The target was the Stress-response A/B barrel domain-containing protein, and the binder was a nanobody of 112 residues, a single antibody domain that meets its target mainly through three variable loops (CDR1, CDR2 and CDR3). Structures and outcomes alike were computed, not measured: each verdict on binding was derived from how favorable the interface looked in a predicted structure. Residues were numbered sequentially along each chain, not by an antibody scheme.

Target sequence: MILHQVAFTWRESVSDDDVRALTAALTEMATQIPSIRSYVAAPNLRVRPSDVDYAIAAIVDDEAGLAGYLDHPAHLAVYESHLGPMLASRHASQLPLSAGTLTA

Starting design: EVQLVESGGGLVQAGGSLRLSCVASGIIIEGSEMAWYRQPPGNERDWVATISGSHSVSADSVKGRFTVSRDNAKNTLYLQMNSLEPEDTATYYCWDEDRNIWGQGTLVTVSS

Co-folded model of the target and the binder:
């Protein structure tokens, strides 16, 4: 399995309402994309000082599953409605993940 | 050296067309999420369009007029801009969203 993580920073014009709308849209998107096993999207808690405004994490089976997620029309619709106008920067990583190693 | 280099900007009259190119070197852009942004004079960068795989989305302000595409053999991202309007005047940047690498920009000026 693969853990896909993305950290975002926002443009100065982005409001708390914009972020809430994005979170709702990403949550709905994740229900529409079959290759996503698990998904979280939220503002950074900033328990430690950080320049990152927001992050997501997704669990998919393999590289084909990741491509199926990232190239999915539902994912691009979130860019069109939310992420495109909001983003200042983005950093992504993919980690190998064994079953049961990350649990709530 | 890793670079994204935009070209194809210039002066054009309203209603005209331009095609911008973004040539990548030191990286392969096939498979990356790639985008175009623009910065009007005195303003923040605004999103224009994003391409991922074979799918693309664009801002409402350019929908139907601008088309983003990619030529993997040439390692190049394109922006076809039709029916240009004076408010399209900006410096246009390409962005590799996965690597967080920006180009230096190409200026487009649309005269009335």
């Amino acid at each position: 399995m693969i853990l896909h993580q993305v950290a975002f920073t926002w443009r100065e014009s982005v409001s708390d309402d914009d972020v809430r709308a994005l979170t709702a849209a990403l949550t709905e998107m994740a229900t529409q994309i079959p290759s996503i096993r698990s998904y979280v999207a939220a503002p950074n808690l900033r328990v430690r000082p950080s320049d990152v405004d927001y992050a997501i994490a997704a669990i998919v089976d393999d590289e084909a599953g990741l491509a199926g997620y990232l190239d999915h029309p539902a994912h691009l619709a979130v860019y069109e409605s939310h992420l495109g106008p909001m983003l200042a920067s983005r950093h992504a990583s993919q980690l190998p993940l064994s079953a049961g190693t990350l649990t709530a | 050296e890793v670079q994204l280099v935009e070209s194809g900007g210039g002066l054009v009259q309203a209603g005209g067309s331009l095609r911008l190119s973004c040539v990548a070197s030191g990286i392969i852009i096939e498979g990356s999420e790639m985008a175009w942004y623009r910065q009007p004079p005195g303003n923040e960068r605004d999103w224009v369009a994003t391409i991922s795989g074979s799918h693309s989305v664009s801002a409402d302000s350019v929908k139907g007029r601008f088309t983003v595409s990619r030529d993997n053999a040439k390692n190049t991202l394109y922006l076809q801009m039709n029916s240009l309007e004076p408010e399209d005047t900006a410096t246009y940047y390409c962005w590799d969203e996965d690597r967080n690498i920006w180009g230096q920009g190409t200026l487009v000026t649309v005269s009335s």

In its modelled pose, the starting design lay against helical and strand surfaces of the target. From CDR1, E33 formed a salt bridge with target R90. From CDR2, T50 packed on target Y79, S52 hydrogen-bonded to target D71 and to the backbone of target L70, G53 made a backbone hydrogen bond to D71, and H55 and V57 packed on target L76, V57 also reaching target E80. From CDR3, W95 packed on target L87, S89 and R90, E97 met target Y79 and R90, D98 formed a salt bridge with R90, and N100 contacted R90 and target H91. The framework contributed as well: E44 and D46 formed salt bridges with target R11, R45 made a backbone hydrogen bond to R11, Y37 hydrogen-bonded to the backbone of target G84, W47 packed on target E80, G84 and P85, and K63 formed a salt bridge with E80. D60 sat near E80 with the same negative charge.

Each variant below was built on the parent sequence, meaning the best design up to that point, and was compared with it.

### Variant 1: S52R

The change replaced a small polar CDR2 residue with a long, positively charged one. S52 had hydrogen-bonded to target D71 and to the backbone of target L70. With S52R present, the binder's predicted hold on the target stayed about the same, and the parent sequence was retained. R52 formed a salt bridge with D71 and packed on L70, but the backbone hydrogen bond from E97 to target R90 disappeared. The new charge pairing may simply have offset what was lost.

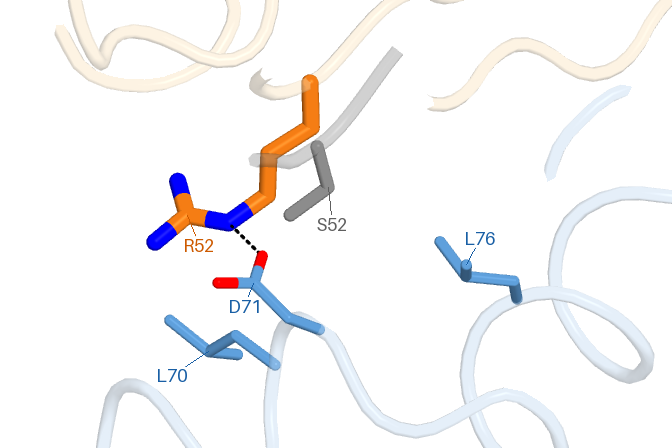
Close-up of S52R near target residues L70, D71 and L76, with the old side chain in gray, the new one in orange and the target in blue. Each close-up shows one of several predicted models, with close polar atoms joined by dashes; only those that persist from model to model count as bonds in the text.

### Variant 2: E33Q, V57E, D98Y

Three changes were made together. E33 in CDR1 and D98 in CDR3 had both formed salt bridges with target R90, while V57 in CDR2 had packed on target L76 and E80. Carrying all three, the binder formed a predicted interaction with the target that was weaker than that of the parent sequence, which was kept. The model did not settle on a dependable placement, so no new contacts could be read. Removing both negative partners of R90 and placing a negative charge near E80 would plausibly be unfavorable, but the three effects could not be separated.

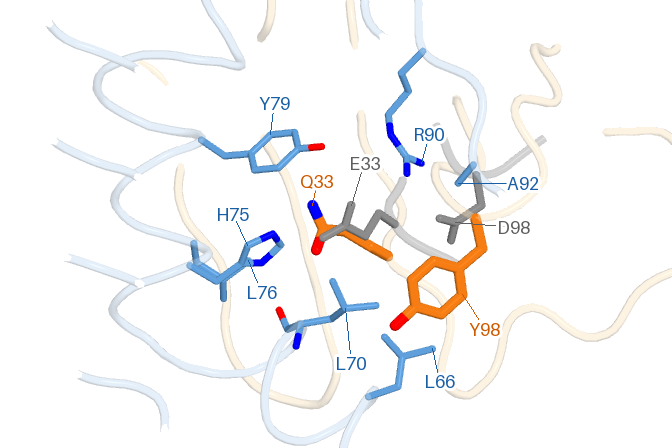
Close-up of E33Q and D98Y, with target residues including H75, L76, Y79 and R90.

### Variant 3: S52W

Position 52 was changed again, this time to a large aromatic residue. As before, the serine had hydrogen-bonded to target D71 and the backbone of target L70. S52W was flagged as probably indistinguishable from the parent sequence in predicted binding, and it was not carried forward. W52 kept a hydrogen bond to D71 and packed on target L76, and H55 now packed on D71. In CDR3, W95 lost its packing on target R90 and E97 its backbone hydrogen bond there. Gains in CDR2 may have been balanced by these losses.

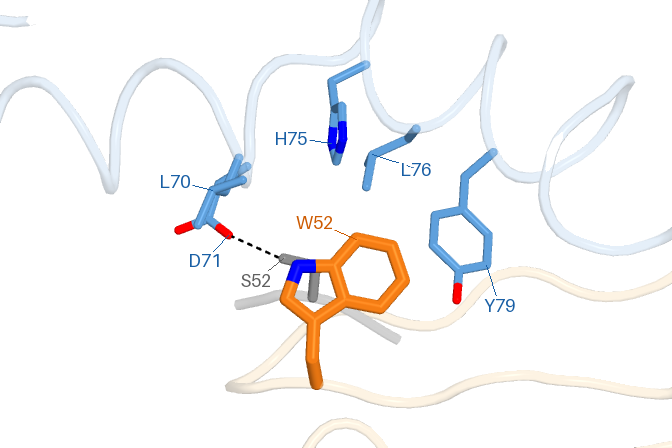
Close-up of S52W near target residues L70, D71, H75, L76 and Y79.

### Variant 4: S52T

This change added only a methyl group at position 52 and kept the hydroxyl, again in place of the serine that bonded to target D71 and the L70 backbone. Judged against the parent sequence, S52T conferred no appreciable change in predicted binding, and the parent sequence stayed as it was. T52 kept the hydrogen bond to D71 and packed on target L76, but lost the one to the backbone of L70. A little added nonpolar contact may have compensated for the missing polar one.

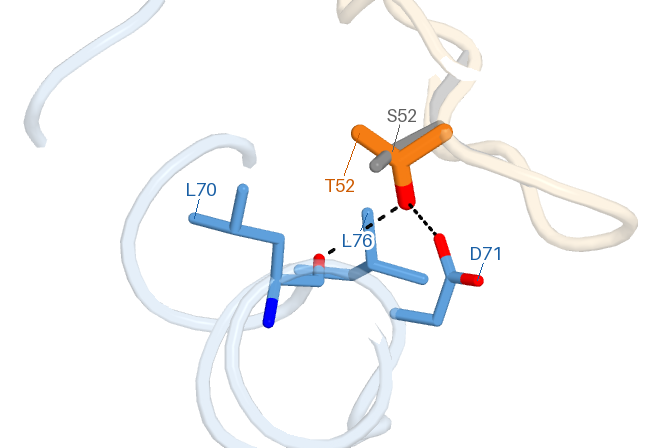
Close-up of S52T near target residues L70, D71 and L76.

### Variant 5: E33P, D98P, N100P

Three prolines were introduced together. E33 and D98 had formed salt bridges with target R90, and N100, also in CDR3, had packed on R90 and H91 and hydrogen-bonded to H91. The predicted affinity conferred by E33P, D98P and N100P trailed that of the parent sequence, which was retained. No reliable pose emerged from which to read contacts. Proline can supply neither the negative charge nor the side-chain hydrogen bond of the residues it replaced, a likely but unisolated cause.

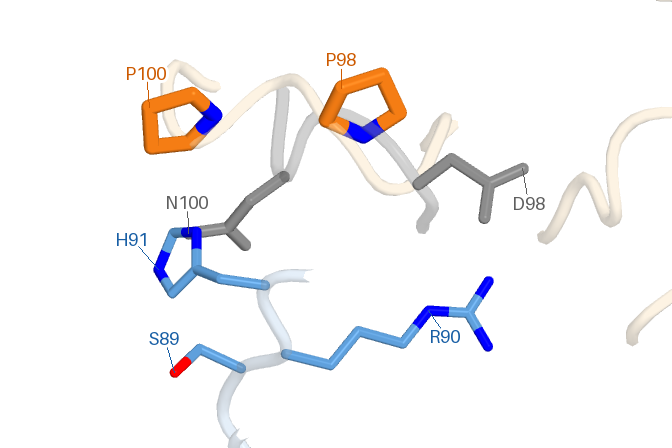
Close-up of D98P and N100P near target residues S89, R90 and H91.

### Variant 6: V57K

The change put a positive charge at a CDR2 position where valine had packed on target L76 and E80. With V57K present, the binder's hold on the target was predicted to loosen, and the parent sequence was kept. The placement was too uncertain to show whether K57 reached E80. An attractive charge nearby was evidently not enough in the prediction; the likelier problem was the loss of a compact nonpolar side chain beside L76.

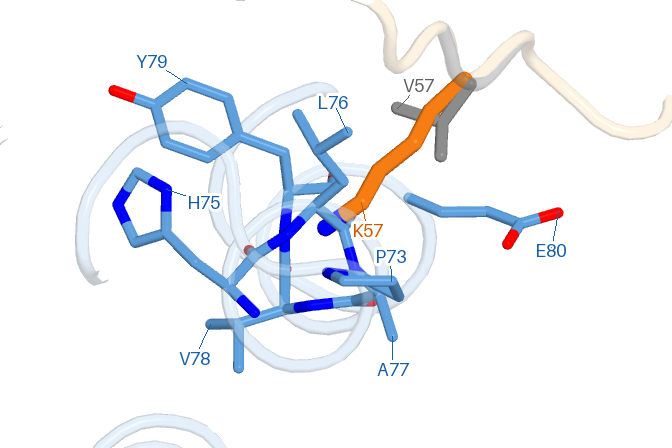
V57K laid onto the pose of the earlier design, with target residues including L76, Y79 and E80.

### Variant 7: S56P

S56 sat in CDR2 between two contacting residues, H55 and V57, but itself made only slight contact with target L76. Carrying S56P, the binder formed a predicted interaction weaker than that of the parent sequence, which remained in place. No trustworthy pose was available for the variant. With so little direct contact to lose, the effect was perhaps indirect: proline is rigid and may have disturbed the loop that positioned its neighbors.

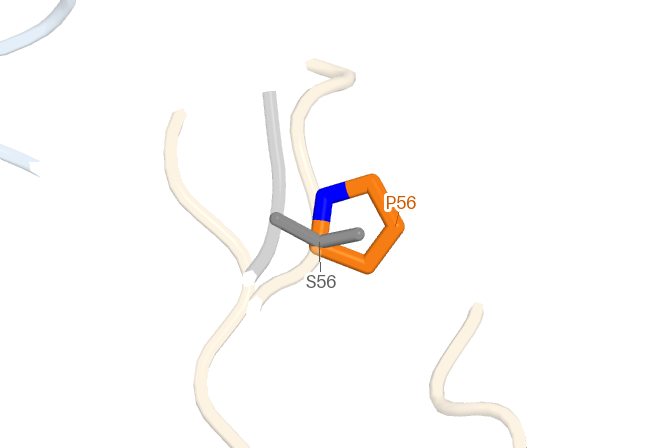
Close-up of S56P, with no target residue near enough to be drawn.

### Variant 8: E33M

This change replaced the charged CDR1 residue E33, which had formed a salt bridge with target R90, with a flexible nonpolar one. E33M was flagged as probably much tighter than the parent sequence in predicted binding, and it was carried forward. M33 packed on target H75 and Y79, and S52 gained packing on target L76. D98 still formed its salt bridge with R90, so that charge kept a partner. The likely gain was nonpolar contact with the two ring-bearing side chains.

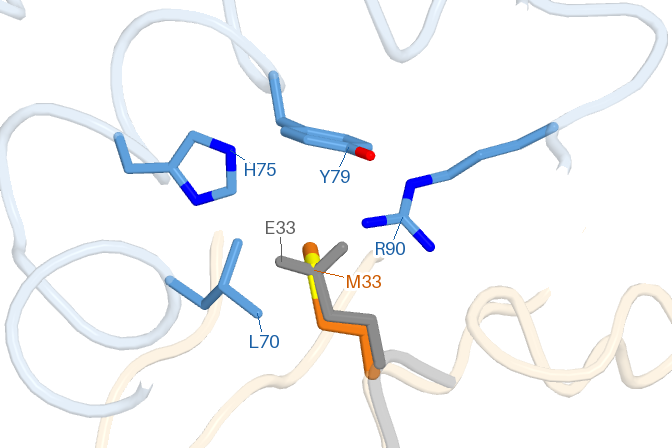
Close-up of E33M near target residues L70, H75, Y79 and R90.

### Variant 9: E97L

With M33 in place, the CDR3 residue E97 was changed to leucine. The glutamate had hydrogen-bonded to and packed on target Y79, and its backbone had hydrogen-bonded to target R90. Judged against the parent sequence, E97L conferred greatly improved predicted binding, and it was carried forward. L97 kept the backbone bond to R90 and packed on both Y79 and R90, although T50 lost its packing on Y79. A nonpolar side chain probably suited the face of Y79 better than a charged one.

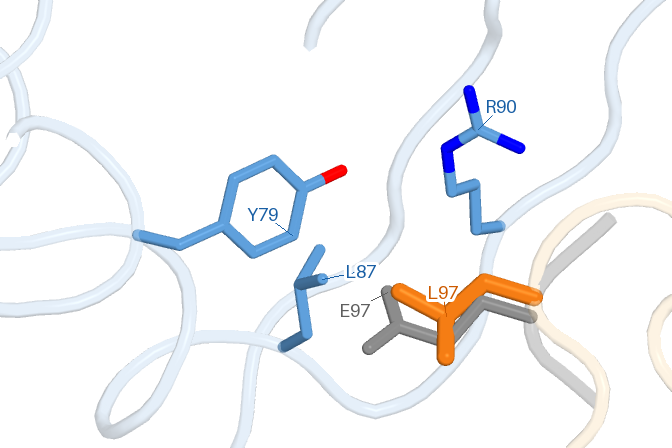
Close-up of E97L near target residues Y79, L87 and R90.

### Variant 10: N100R

N100, in CDR3, had packed on target R90 and H91 and hydrogen-bonded to H91. The change introduced a long, positively charged side chain. The predicted affinity conferred by N100R trailed that of the parent sequence, which was kept. R100 still packed on both residues and hydrogen-bonded to the backbone of R90, but the bond to H91 was gone, as was that of Y37 to the backbone of target G84. Placing a positive charge beside R90 was probably unfavorable too.

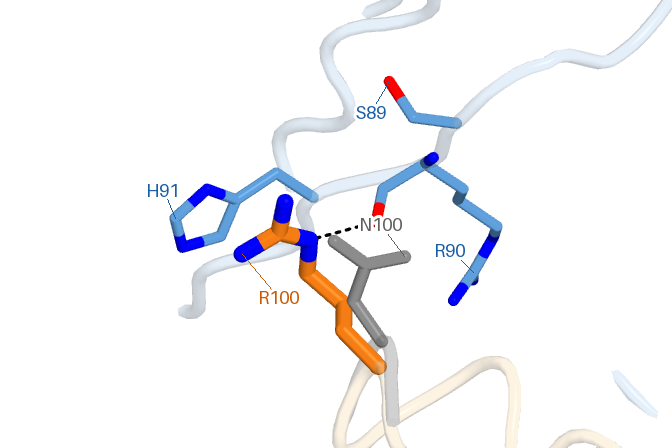
Close-up of N100R near target residues S89, R90 and H91.

### Variant 11: N100W

The same asparagine, with its packing on target R90 and H91 and its hydrogen bond to H91, was replaced by a bulky aromatic residue. With N100W present, the binder's hold on the target was predicted to loosen greatly, and the parent sequence was retained. W100 packed on target S89 and H91 but made no hydrogen bond to H91, and W95 lost its packing on target L87. The larger side chain probably crowded this spot without replacing the polar contact.

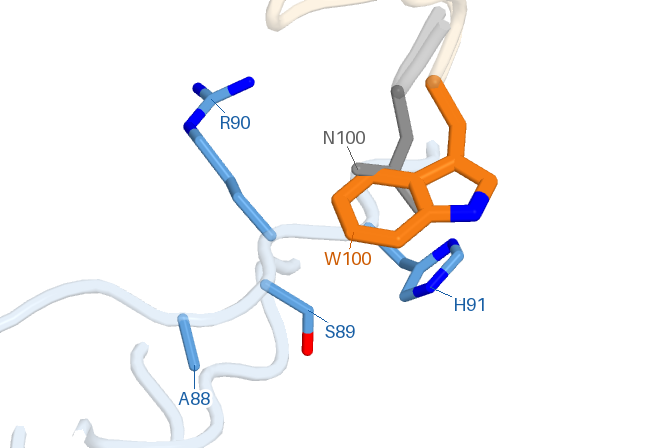
Close-up of N100W near target residues A88, S89, R90 and H91.

### Variant 12: S32H, H55V, S58Y

Three changes were combined. S32 in CDR1 had no steady contact with the target, H55 in CDR2 had hydrogen-bonded to the backbone of target D71 and packed on target P73, and S58 in CDR2 had only brushed target E80. Carrying these changes, the binder formed a predicted interaction stronger than that of the parent sequence, and all three were carried forward. V55 packed on P73 and target L76, while H32 and Y58 made no more contact than their predecessors. T50 packed on L76 and Y79, and W95 added target A88. Nonpolar contact by V55 may have helped, but the set was not separated.

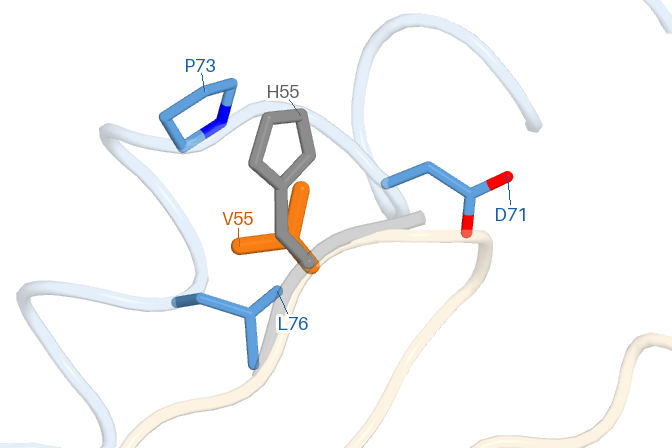
Close-up of H55V near target residues D71, P73 and L76.

### Variant 13: S52H, G53Q, N100I

In the new parent sequence, S52 hydrogen-bonded to target D71 and the backbone of target L70 and packed on target L76. G53 made a backbone hydrogen bond to D71, and N100 packed on target S89 and H91 and hydrogen-bonded to H91. All three were changed. The combination was flagged as probably much looser than the parent sequence in predicted binding, and was set aside. H52 still bonded to D71, but Q53 only grazed it, and I100 packed on H91 without a hydrogen bond. M33 lost H75, and T50 lost both L76 and Y79. Loss of polar contacts probably contributed, though no single change could be blamed.

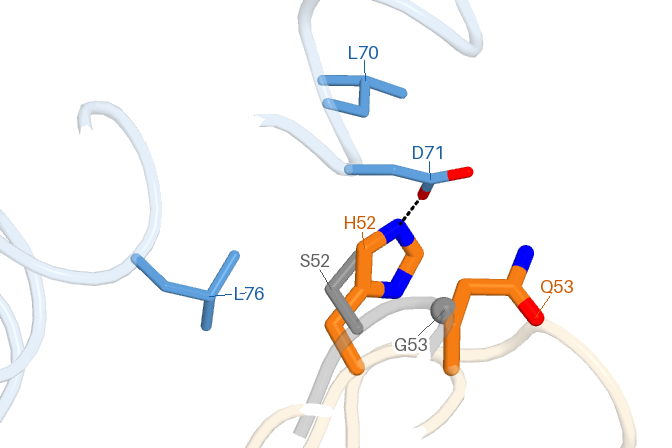
Close-up of S52H and G53Q near target residues L70, D71 and L76.

### Variant 14: L97N

L97 packed on target Y79 and R90 and made a backbone hydrogen bond to R90. The change returned a polar side chain to this CDR3 position. Judged against the parent sequence, L97N conferred greatly diminished predicted binding, and L97 was kept. N97 retained the packing and the backbone bond, and even added hydrogen bonds to Y79 and R90, while T50 lost Y79 and W95 lost target A88. Extra polar contacts apparently did not make up for a less nonpolar side chain.

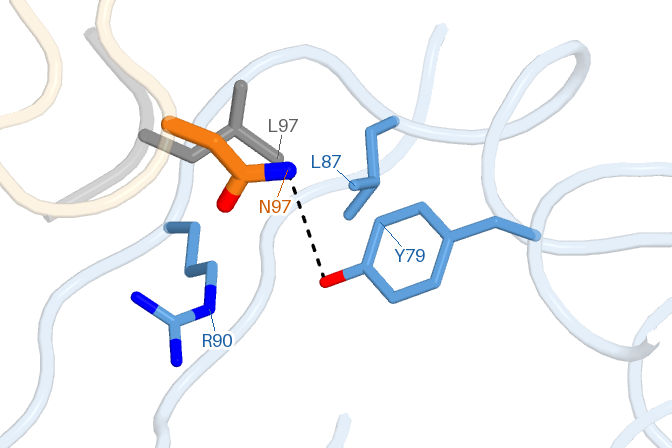
Close-up of L97N near target residues Y79, L87 and R90.

### Variant 15: G53S, Y58M, L97N

The change at L97, which packed on target Y79 and R90, was repeated alongside two in CDR2: G53, with its backbone hydrogen bond to target D71, and Y58, which lightly touched target E80. The predicted affinity conferred by the three changes trailed far behind that of the parent sequence, which was retained. N97 hydrogen-bonded to Y79, S53 lost the bond to D71, and M58 touched E80 as lightly as before. S52 also lost its bond to the L70 backbone. L97N alone had already scored far worse, so the contributions of the other two stayed unknown.

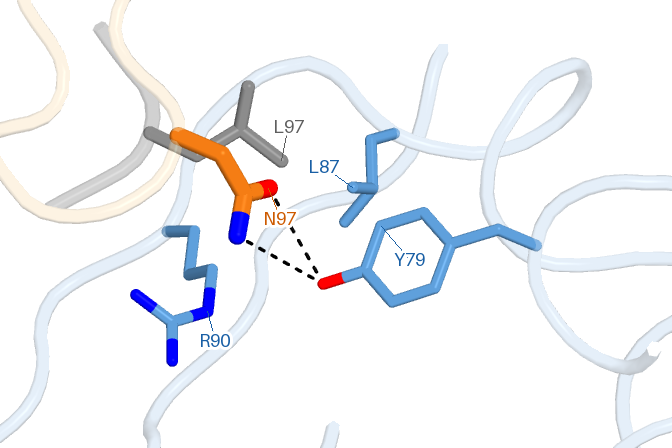
Close-up of L97N, from the variant that also carried G53S and Y58M, near target residues Y79, L87 and R90.

### Variant 16: S52T

The threonine change was tried again, now with M33, L97 and the three later changes present. S52 hydrogen-bonded to target D71 and the L70 backbone and packed on target L76. With S52T present, the binder's hold on the target was predicted to loosen, and serine was kept. T52 still bonded to D71 and packed on L76, but the bond to the L70 backbone was gone. T50 lost L76 and Y79, and G53 lost its backbone bond to D71. The extra bulk may have been less well tolerated in this more developed interface.

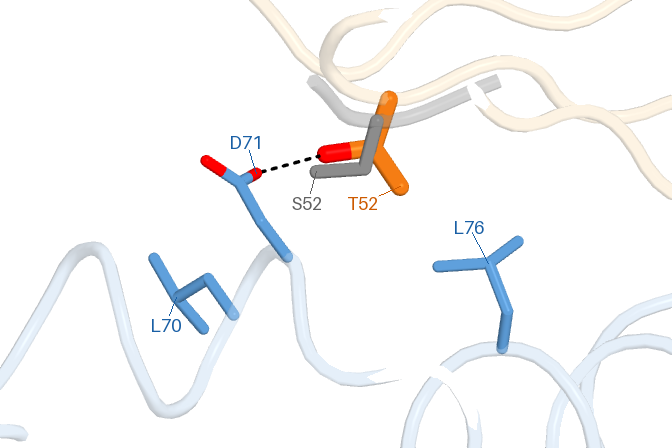
Close-up of S52T in the later parent sequence, near target residues L70, D71 and L76.

### Variant 17: S52Y

The last change put a large aromatic residue in place of S52, with its hydrogen bonds to target D71 and the L70 backbone and its packing on target L76. Carrying S52Y, the binder formed a predicted interaction much weaker than that of the parent sequence, which was left unchanged. Y52 packed on L70 and D71 but made neither hydrogen bond. M33 lost target H75, and T50 lost L76 and Y79. The bulky ring probably displaced contacts that the small serine had allowed.

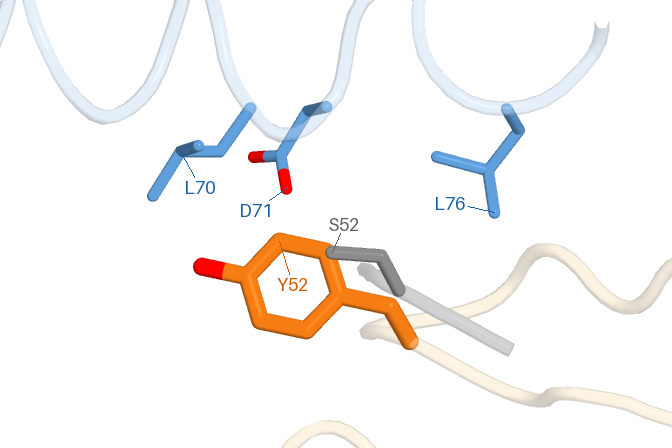
Close-up of S52Y near target residues L70, D71 and L76.

### The best design and what the target favored

The best design carried E33M, E97L, S32H, H55V and S58Y, and its predicted binding was far better than that of the starting design.

Final sequence: EVQLVESGGGLVQAGGSLRLSCVASGIIIEGHMMAWYRQPPGNERDWVATISGSVSVYADSVKGRFTVSRDNAKNTLYLQMNSLEPEDTATYYCWDLDRNIWGQGTLVTVSS

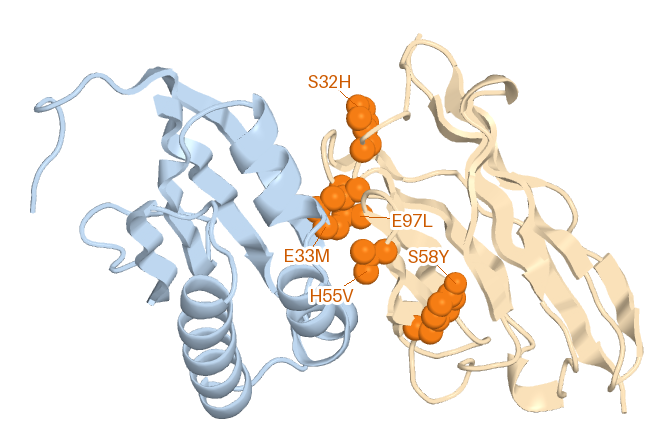
The whole final complex, with the target in pale blue, the binder in pale orange and the side chains that differ from the start shown as orange spheres.

The predictions favored a nonpolar center with polar contacts around it. At position 33, methionine against target H75 and Y79 was strongly preferred to glutamate. At position 97, leucine against Y79 and R90 was strongly preferred to both glutamate and asparagine, even though each of those made more hydrogen bonds. Position 57 favored valine beside target L76: lysine scored worse alone, and glutamate did so within a group. Valine at 55 looked suitable near P73 and L76, but arrived with two other changes.

Around that center, small or polar residues were favored. Serine at 52 served target D71 and the L70 backbone. Larger residues there were neutral at first, but threonine and tyrosine each scored worse in the improved design. Asparagine at 100 was favored for its hydrogen bond to H91; arginine and tryptophan each lost it and scored worse. Glycine at 53 and aspartate at 98, the latter paired with R90, seemed worth keeping, although both were changed only in groups.

The predictions advised against proline at 56, charge at 57, and bulk or positive charge at 100. The framework contacts, notably E44 and D46 with target R11, W47 with G84 and P85, and K63 with E80, persisted in the best design but were never altered, so their importance remained untested.